# Side-chain replacements in a minibinder against a DUF1801 protein

The target is a DUF1801 domain-containing protein from the Terrabacteria group.

Target sequence: MKERAREAKAEARAKKNREAGESDLLAKIAEMPEHDRMLATRLHEIISENAPDLWPKTWYGQPAYAIEGKSVVCFFQAASKFNTRYATLGFQHDANLDDGNMWPTAFAVTDLTPADEERIAALVRKAVS

Starting binder sequence: QELTEEEVEREQEEIAEDLEEELRYAGPDPEFIRIIMKKFREFMKEFKIELKKKGFTPENRKKYKKDLRFFRQMAFQEALQSELYRARRERR

The two are predicted to dock like this:
């Protein structure tokens, strides 16, 4: 019974923390100019659907995704954040994207076609595999 | 040993001054420099917020500086290159 009670408390705390992280992430997306906001929102949907074990959070004021208690796996940087020509979908060292001698660490994103979304979904699934 | 908030702020300002000097050397429009330095200082507030939540320990400061170096190199460098690209096209 003590073990079950500790597990239930831990599960409730984890759920609350995950919801807080997503709330913070969505608030940052809402602050973005329209085009960045559309990209970030769509990417959030894709990542949430394809990597449900990644917890949404903010990372230095930007949307990010990490396995609980671990480093960021991927993040989104709005083009408006630093006045760049494109937004960035970036992957950190904990993303399981190693593939021989070369693999992607970031993508410039100006728009998302259905084909782009399918590519990102597959990449995100691979990153967490 | 923990750093004080004042020590962190001083370190952040030194980093900002170094970046501004780099931008002036690279030669973009002074108005661009003003905009980017404003955005950079706003971004540095996020770093201080994160560090304050975790505590100003040497370990947290080390991770903070590593992350800041990453963003300075990957984000601010891209902002500068984006501006230089736009300026070159406008002169045509």
């Amino acid at each position: 019974m003590k073990e079950r009670a500790r597990e239930a408390k831990a599960e409730a705390r984890a759920k609350k923390n995950r919801e807080a992280g997503e709330s913070d992430l969505l608030a940052k997306i809402a602050e973005m100019p329209e085009h960045d906001r559309m990209l970030a929102t769509r990417l959030h949907e894709i990542i949430s659907e394809n990597a449900p074990d990644l917890w949404p959070k903010t990372w230095y004021g930007q949307p990010a995704y990490a396995i609980e208690g671990k480093s960021v796996v991927c993040f989104f940087q709005a083009a408006s954040k630093f006045n760049t020509r494109y937004a960035t979908l970036g992957f950190q060292h904990d993303a399981n994207l190693d593939d021989g001698n070369m693999w992607p660490t970031a993508f410039a994103v100006t728009d998302l076609t259905p084909a782009d979304e399918e590519r990102i979904a597959a990449l995100v699934r691979k990153a967490v595999s | 040993q923990e750093l004080t908030e004042e020590e962190v702020e001083r370190e952040q300002e030194e980093i900002a001054e170094d970046l501004e000097e780099e931008l002036r050397y690279a030669g973009p429009d002074p108005e661009f420099i003003r905009i980017i330095m404003k955005k950079f200082r706003e971004f540095m507030k996020e770093f201080k917020i994160e560090l304050k939540k975790k505590g100003f320990t040497p370990e947290n400061r080390k991770k903070y500086k590593k992350d800041l170096r990453f963003f300075r190199q990957m984000a601010f460098q891209e902002a500068l290159q984006s501006e230089l690209y736009r300026a070159r096209r406008e002169r045509r």

All structures and binding effects described here come from computation, not measurement.

## Candidate 1

Changing binder Phe47 to Met is predicted to help binding. Both side chains, on helix 2, rest against target Tyr60, but flexible methionine may fit the ring more easily. Elsewhere, helix 3 gains contacts with target Gln77, Asn83 and Tyr86, while some with Ser80 and Phe82 disappear. This becomes the current lead.

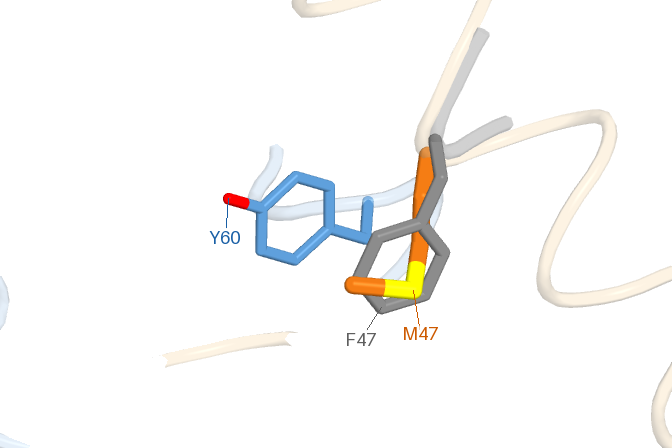
Phe47 to Met beside target Tyr60, with the old side chain gray, the new one orange and the target blue. Each close-up shows one of several predicted models, with close polar atoms joined by dashes; the text counts only contacts that most of the models share.

## Candidate 2

For binder Glu50 to Gln, predicted affinity falls far below that of the current lead. On helix 2, glutamate touches target Trp59 and Tyr60 and hydrogen-bonds to the Tyr60 backbone. The variant cannot be placed reliably, so its contacts are unknown.

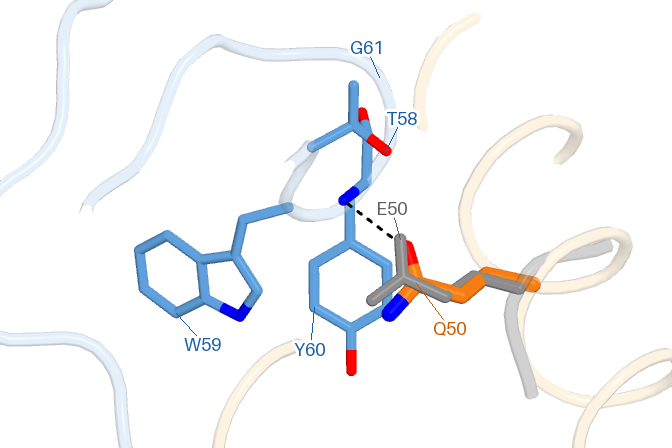
Glu50 to Gln near target Trp59 and Tyr60.

## Candidate 3

Binder Glu46 to Val is computed to be strongly unfavorable. Glutamate lies against target Tyr60 and Gly61, whereas valine yields no dependable binding arrangement. Its shorter reach or weaker helix preference may be responsible.

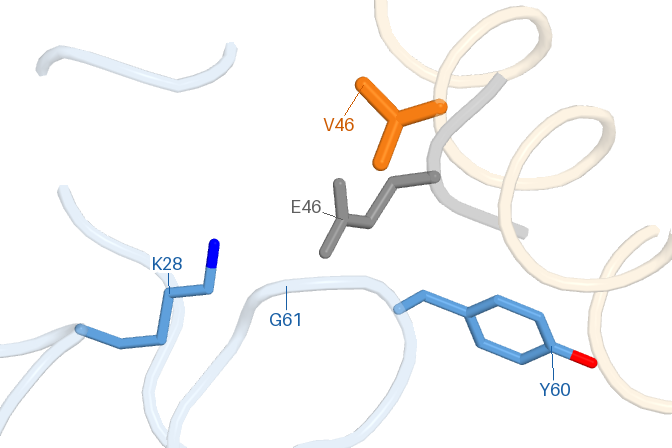
Glu46 to Val with target Lys28, Tyr60 and Gly61.

## Candidate 4

With binder Gln81 to Asp and Ser82 to Thr, the modelled complex seems more tightly bound. On helix 3, Asp81 keeps the contact with target Tyr86 and adds a hydrogen bond to it. Where serine only grazes the target, Thr82 sits against target Thr84 and hydrogen-bonds to the Arg85 backbone.

Helix 2 also gains contacts with target Phe82 and Asn83, and binder Arg86 no longer crowds the like-charged target Arg85, although a backbone hydrogen bond to Asn83 is lost. Neither replacement can be credited alone, and both carry forward.

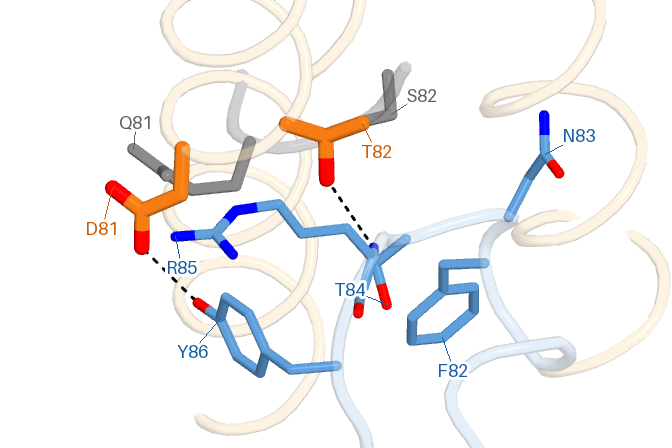
Gln81 to Asp and Ser82 to Thr along target Thr84, Arg85 and Tyr86.

## Candidate 5

Consider binder Glu50 to Gln in this updated lead: it is predicted to hurt binding severely. Glutamate still touches target Tyr60 and bonds to its backbone, while glutamine again leaves the binder's placement uncertain.

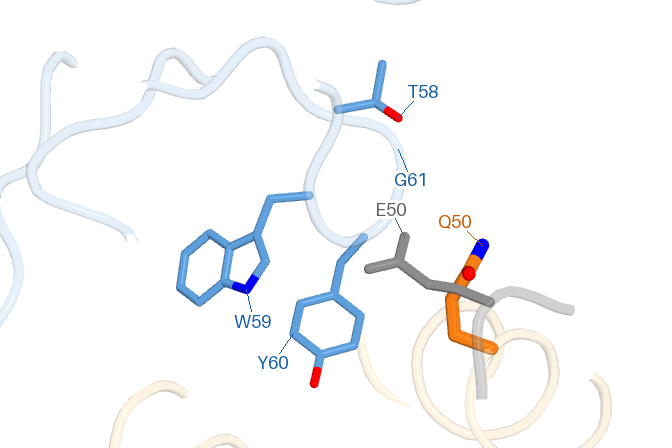
Glu50 to Gln beside target Thr58 through Gly61.

## Candidate 6

Changing binder Phe70 to Ala and Ala75 to His is expected to hurt binding greatly. The original helix 3 residues meet target Phe75 and Phe82, respectively, and the variant gives no trustworthy complex. Lost aromatic packing, added polar bulk or both could be the cause.

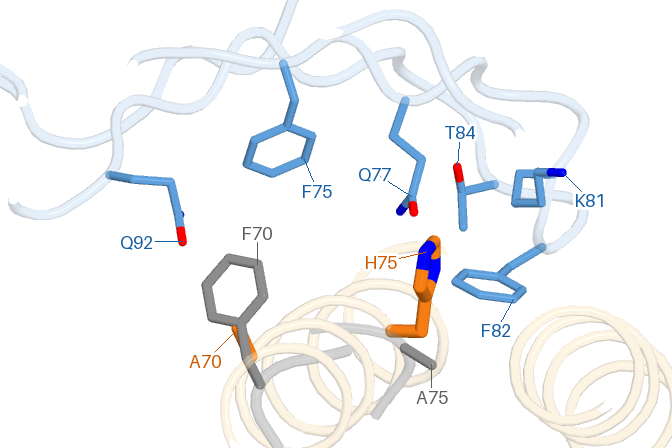
Phe70 to Ala and Ala75 to His, overlaid on the earlier design's pose, near target Phe75 and Phe82.

## Candidate 7

For binder Ile36 to Val, predicted affinity drops sharply. Isoleucine, on helix 2, leans on target Phe82, and the variant has no reliable placement. Shortening the side chain may weaken this packing, though that hardly explains so large an effect.

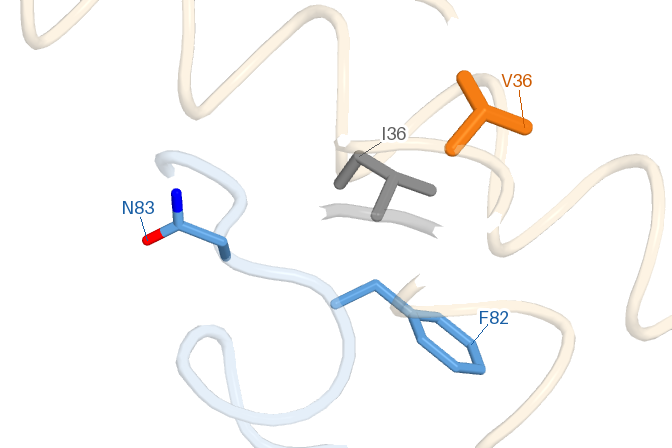
Ile36 to Val, overlaid on the earlier design's pose, near target Phe82 and Asn83.

## Candidate 8

Binder Glu78 to Lys is computed to be favorable. Despite the charge reversal, this helix 3 position retains hydrogen bonds to target Gln77 and Thr88 and packing against Thr84 and Tyr86. Lysine adds a hydrogen bond to the target Tyr86 backbone, plausibly because its amino group can donate to a carbonyl, as a carboxylate cannot. Lys78 joins the current lead.

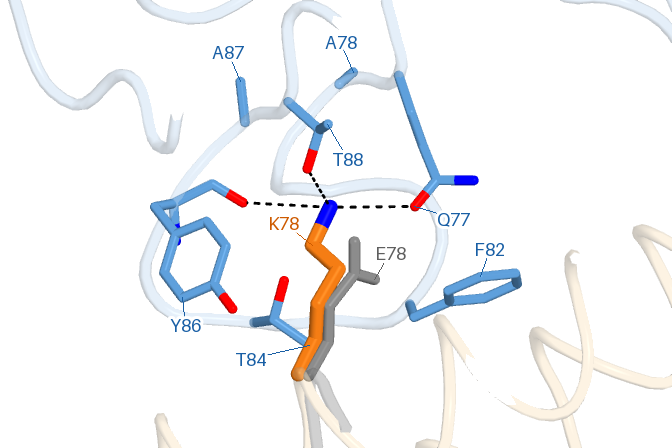
Glu78 to Lys among target Gln77, Thr84, Tyr86 and Thr88.

## Candidate 9

With binder Tyr85 to Met, the modelled complex seems about as tightly bound. Either residue lies along target Arg85, suggesting that this helix 3 contact needs no ring. Tyr85 stays.

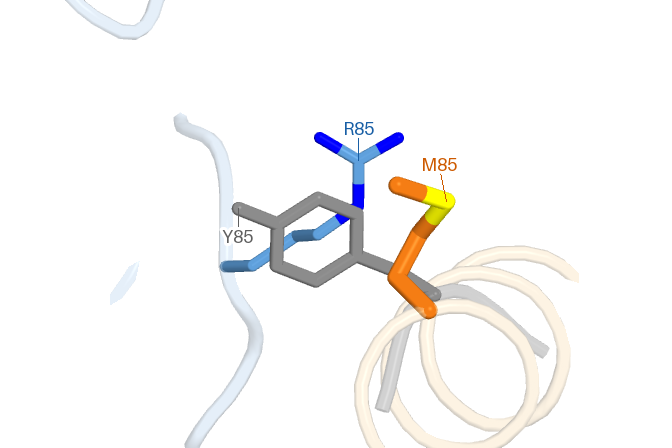
Tyr85 to Met beside target Arg85.

## Candidate 10

Consider binder Glu50 to Asp with Lys78 to Ala: the pair weakens predicted binding. Aspartate preserves the interactions with target Tyr60 but misses Trp59. Alanine touches only target Thr84, giving up lysine's hydrogen bonds, and binder Asp81 loses its bond to target Tyr86. These polar losses are a plausible cause, but neither replacement is tested alone.

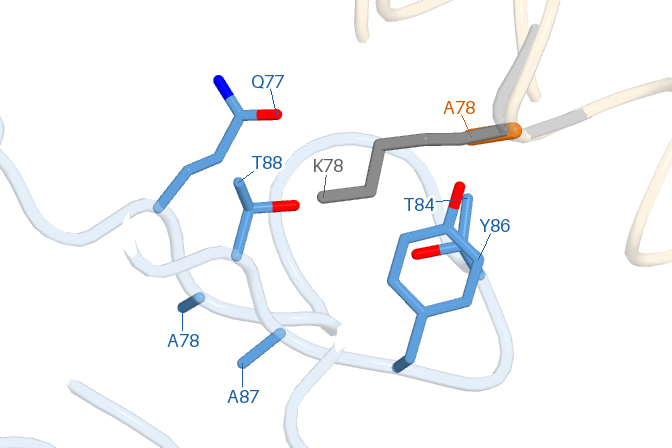
Lys78 to Ala among target Gln77, Thr84, Tyr86 and Thr88.

## Candidate 11

Changing binder Tyr85 to Trp seems to do little to predicted binding. The larger ring meets target Arg85 as tyrosine does and finds no new partner, so the current lead stands.

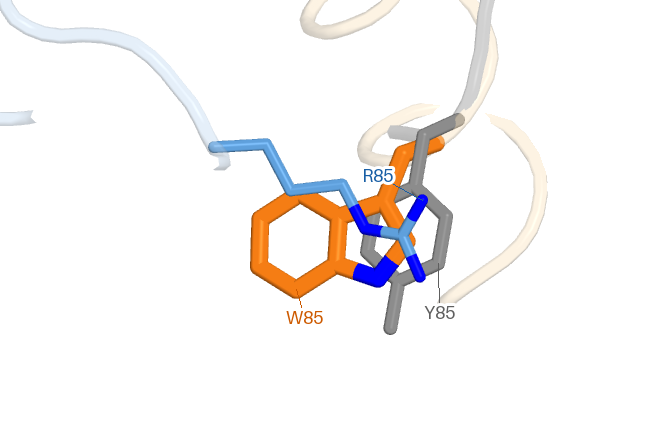
Tyr85 to Trp beside target Arg85.

## Candidate 12

For binder Glu50 to Ser, predicted affinity is roughly retained. Serine still touches target Tyr60 but lacks the backbone hydrogen bond and the Trp59 contact. Neither these nor the negative charge therefore appears indispensable. Glu50 is kept.

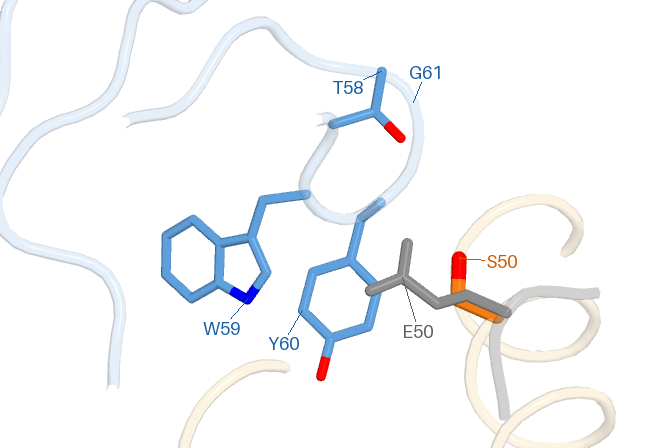
Glu50 to Ser near target Trp59 and Tyr60.

## Candidate 13

Binder Met47 to Ile is computed to be about neutral. Isoleucine maintains hydrophobic contact with target Tyr60, which binder Tyr64 now also reaches. That gain may offset lost contacts with target Phe82 and Gln62 and a lost salt bridge to Lys28. Met47 remains.

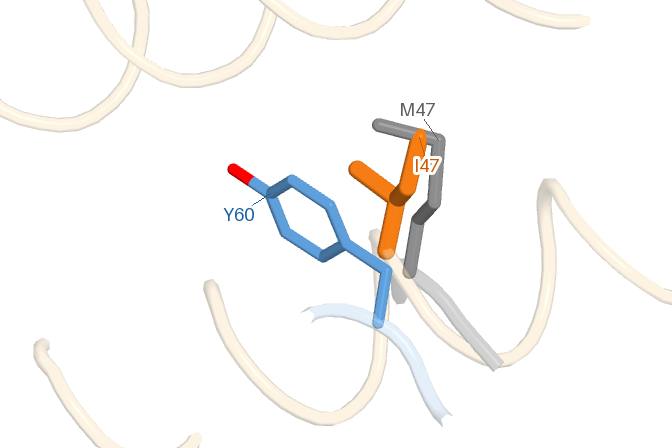
Met47 to Ile beside target Tyr60.

## Candidate 14

With binder Ala75 to Phe, the modelled complex seems far more loosely bound. Both residues contact target Phe82, but that ring now meets binder Met74 and Lys78 and parts from binder Ile36, Phe40 and Phe43. The added bulk probably keeps it away from helix 2.

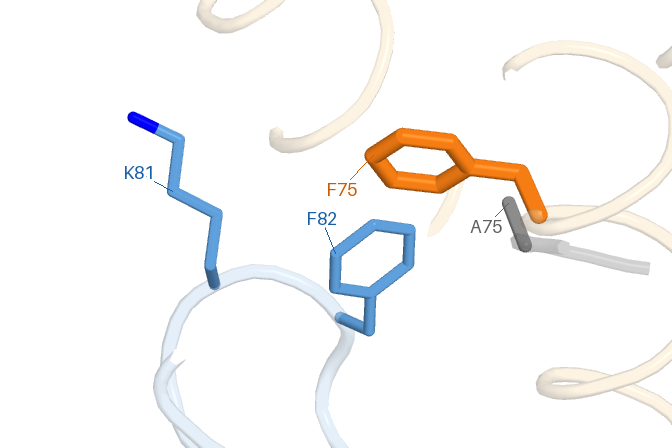
Ala75 to Phe with target Lys81 and Phe82.

## Candidate 15

Consider binder Phe32 to Tyr with Ile36 to Val: the pair improves predicted binding. Phe32, on helix 2, only brushes target Asn83, whereas tyrosine hydrogen-bonds to its backbone, presumably through the added hydroxyl. Val36 keeps little of isoleucine's contact with target Phe82, and binder Asp81 loses its hydrogen bond to target Tyr86.

The new bond may outweigh these losses, but Tyr32 is not tested alone, and the lead has changed since candidate 7. Both replacements carry forward.

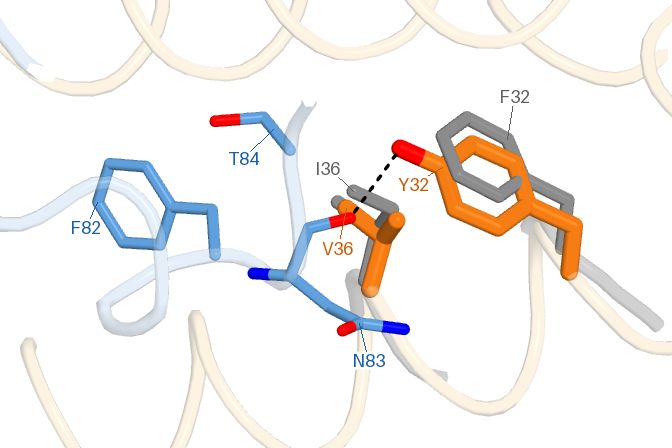
Phe32 to Tyr and Ile36 to Val near target Phe82, Asn83 and Thr84.

## Candidate 16

Changing binder Ile35 to Leu and Glu50 to Gln is predicted to hurt binding. Leucine largely gives up isoleucine's packing against target Asn83, while glutamine reproduces glutamate's interactions with target Tyr60. This pair alone cannot show which replacement is responsible.

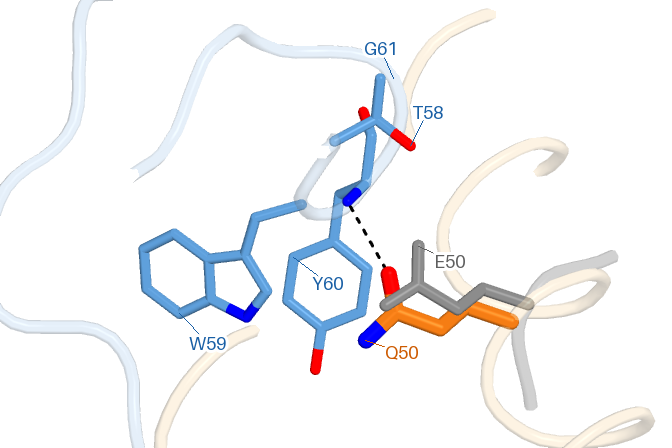
Glu50 to Gln with target Trp59, Tyr60 and Gly61.

## Candidate 17

For binder Glu50 to Gln alone, predicted affinity is greatly diminished. The packing and hydrogen bond at target Tyr60 persist, so local contacts do not explain the result. Farther away, binder Tyr32 and Ile35 lose their interactions with target Asn83, as binder Lys39 does with target Lys81. Glutamine thus probably accounts for the decline in candidate 16, which Leu35 may even soften.

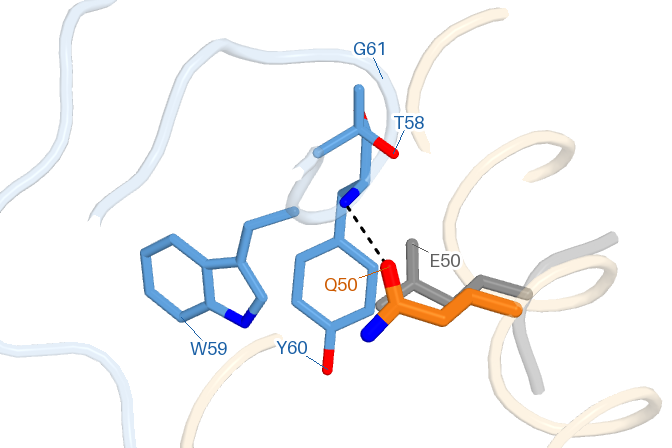
Glu50 to Gln beside target Thr58 through Gly61.

## Candidate 18

Binder Met74 to Leu is computed to be roughly neutral. Methionine, on helix 3, rests against target Phe75 and Thr88, while leucine only skims Gln77 and Thr88, suggesting that this packing contributes little. Met74 stays.

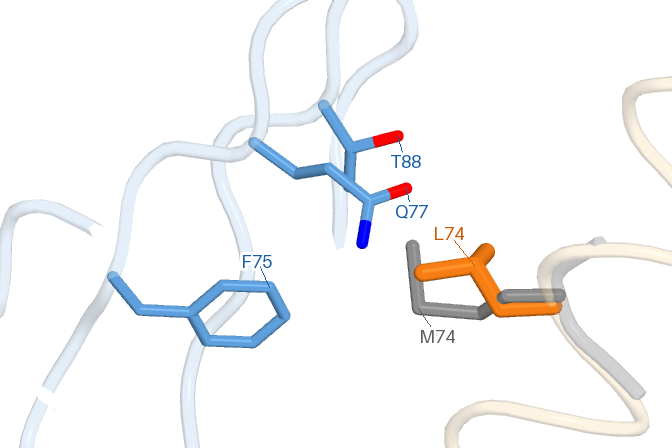
Met74 to Leu near target Phe75, Gln77 and Thr88.

## Final design and target preferences

Candidate 15 is the best design overall, with predicted binding far better than the start. It carries Phe32 to Tyr, Ile36 to Val, Phe47 to Met, Glu78 to Lys, Gln81 to Asp and Ser82 to Thr.

Final binder sequence: QELTEEEVEREQEEIAEDLEEELRYAGPDPEYIRIVMKKFREFMKEMKIELKKKGFTPENRKKYKKDLRFFRQMAFQKALDTELYRARRERR

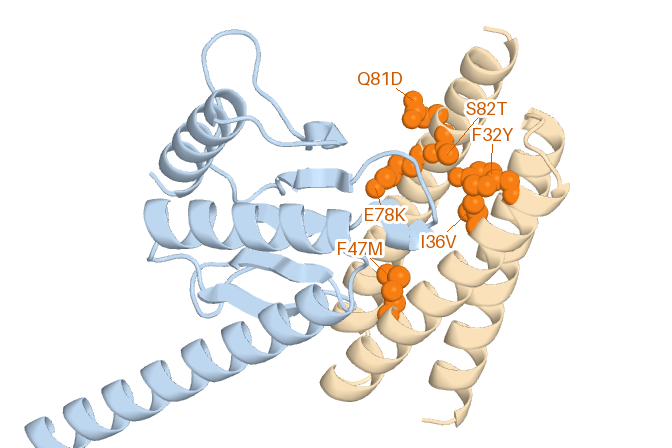
The final complex, with the target pale blue, the binder pale orange and side chains that differ from the start as orange spheres.

The predictions favor hydrophobic cover for the target's aromatic residues. Binder Phe43, Phe70, Phe71 and Met or Ile at 47 together cover target Trp59, Tyr60 and Phe75, with binder Asp67 hydrogen-bonding to the tyrosine. Binder Phe40, Phe43 and a small Ala75 accommodate target Phe82.

Along the target loop from Asn83 to Tyr86, they favor side chains that hydrogen-bond to the backbone: binder Lys78, Tyr32 (introduced with Val36) and Thr82 (introduced with Asp81). Binder Glu46 and Asp81 supply salt bridges to target Lys28 and Arg85, respectively. The binder tolerates Ser in place of Glu50, Leu at 74, and Met or Trp at 85.

The predictions disfavor binder Gln50, Val46, a bulky Phe75 and Val36 introduced alone, as well as the pairs Ala70 with His75 and Asp50 with Ala78.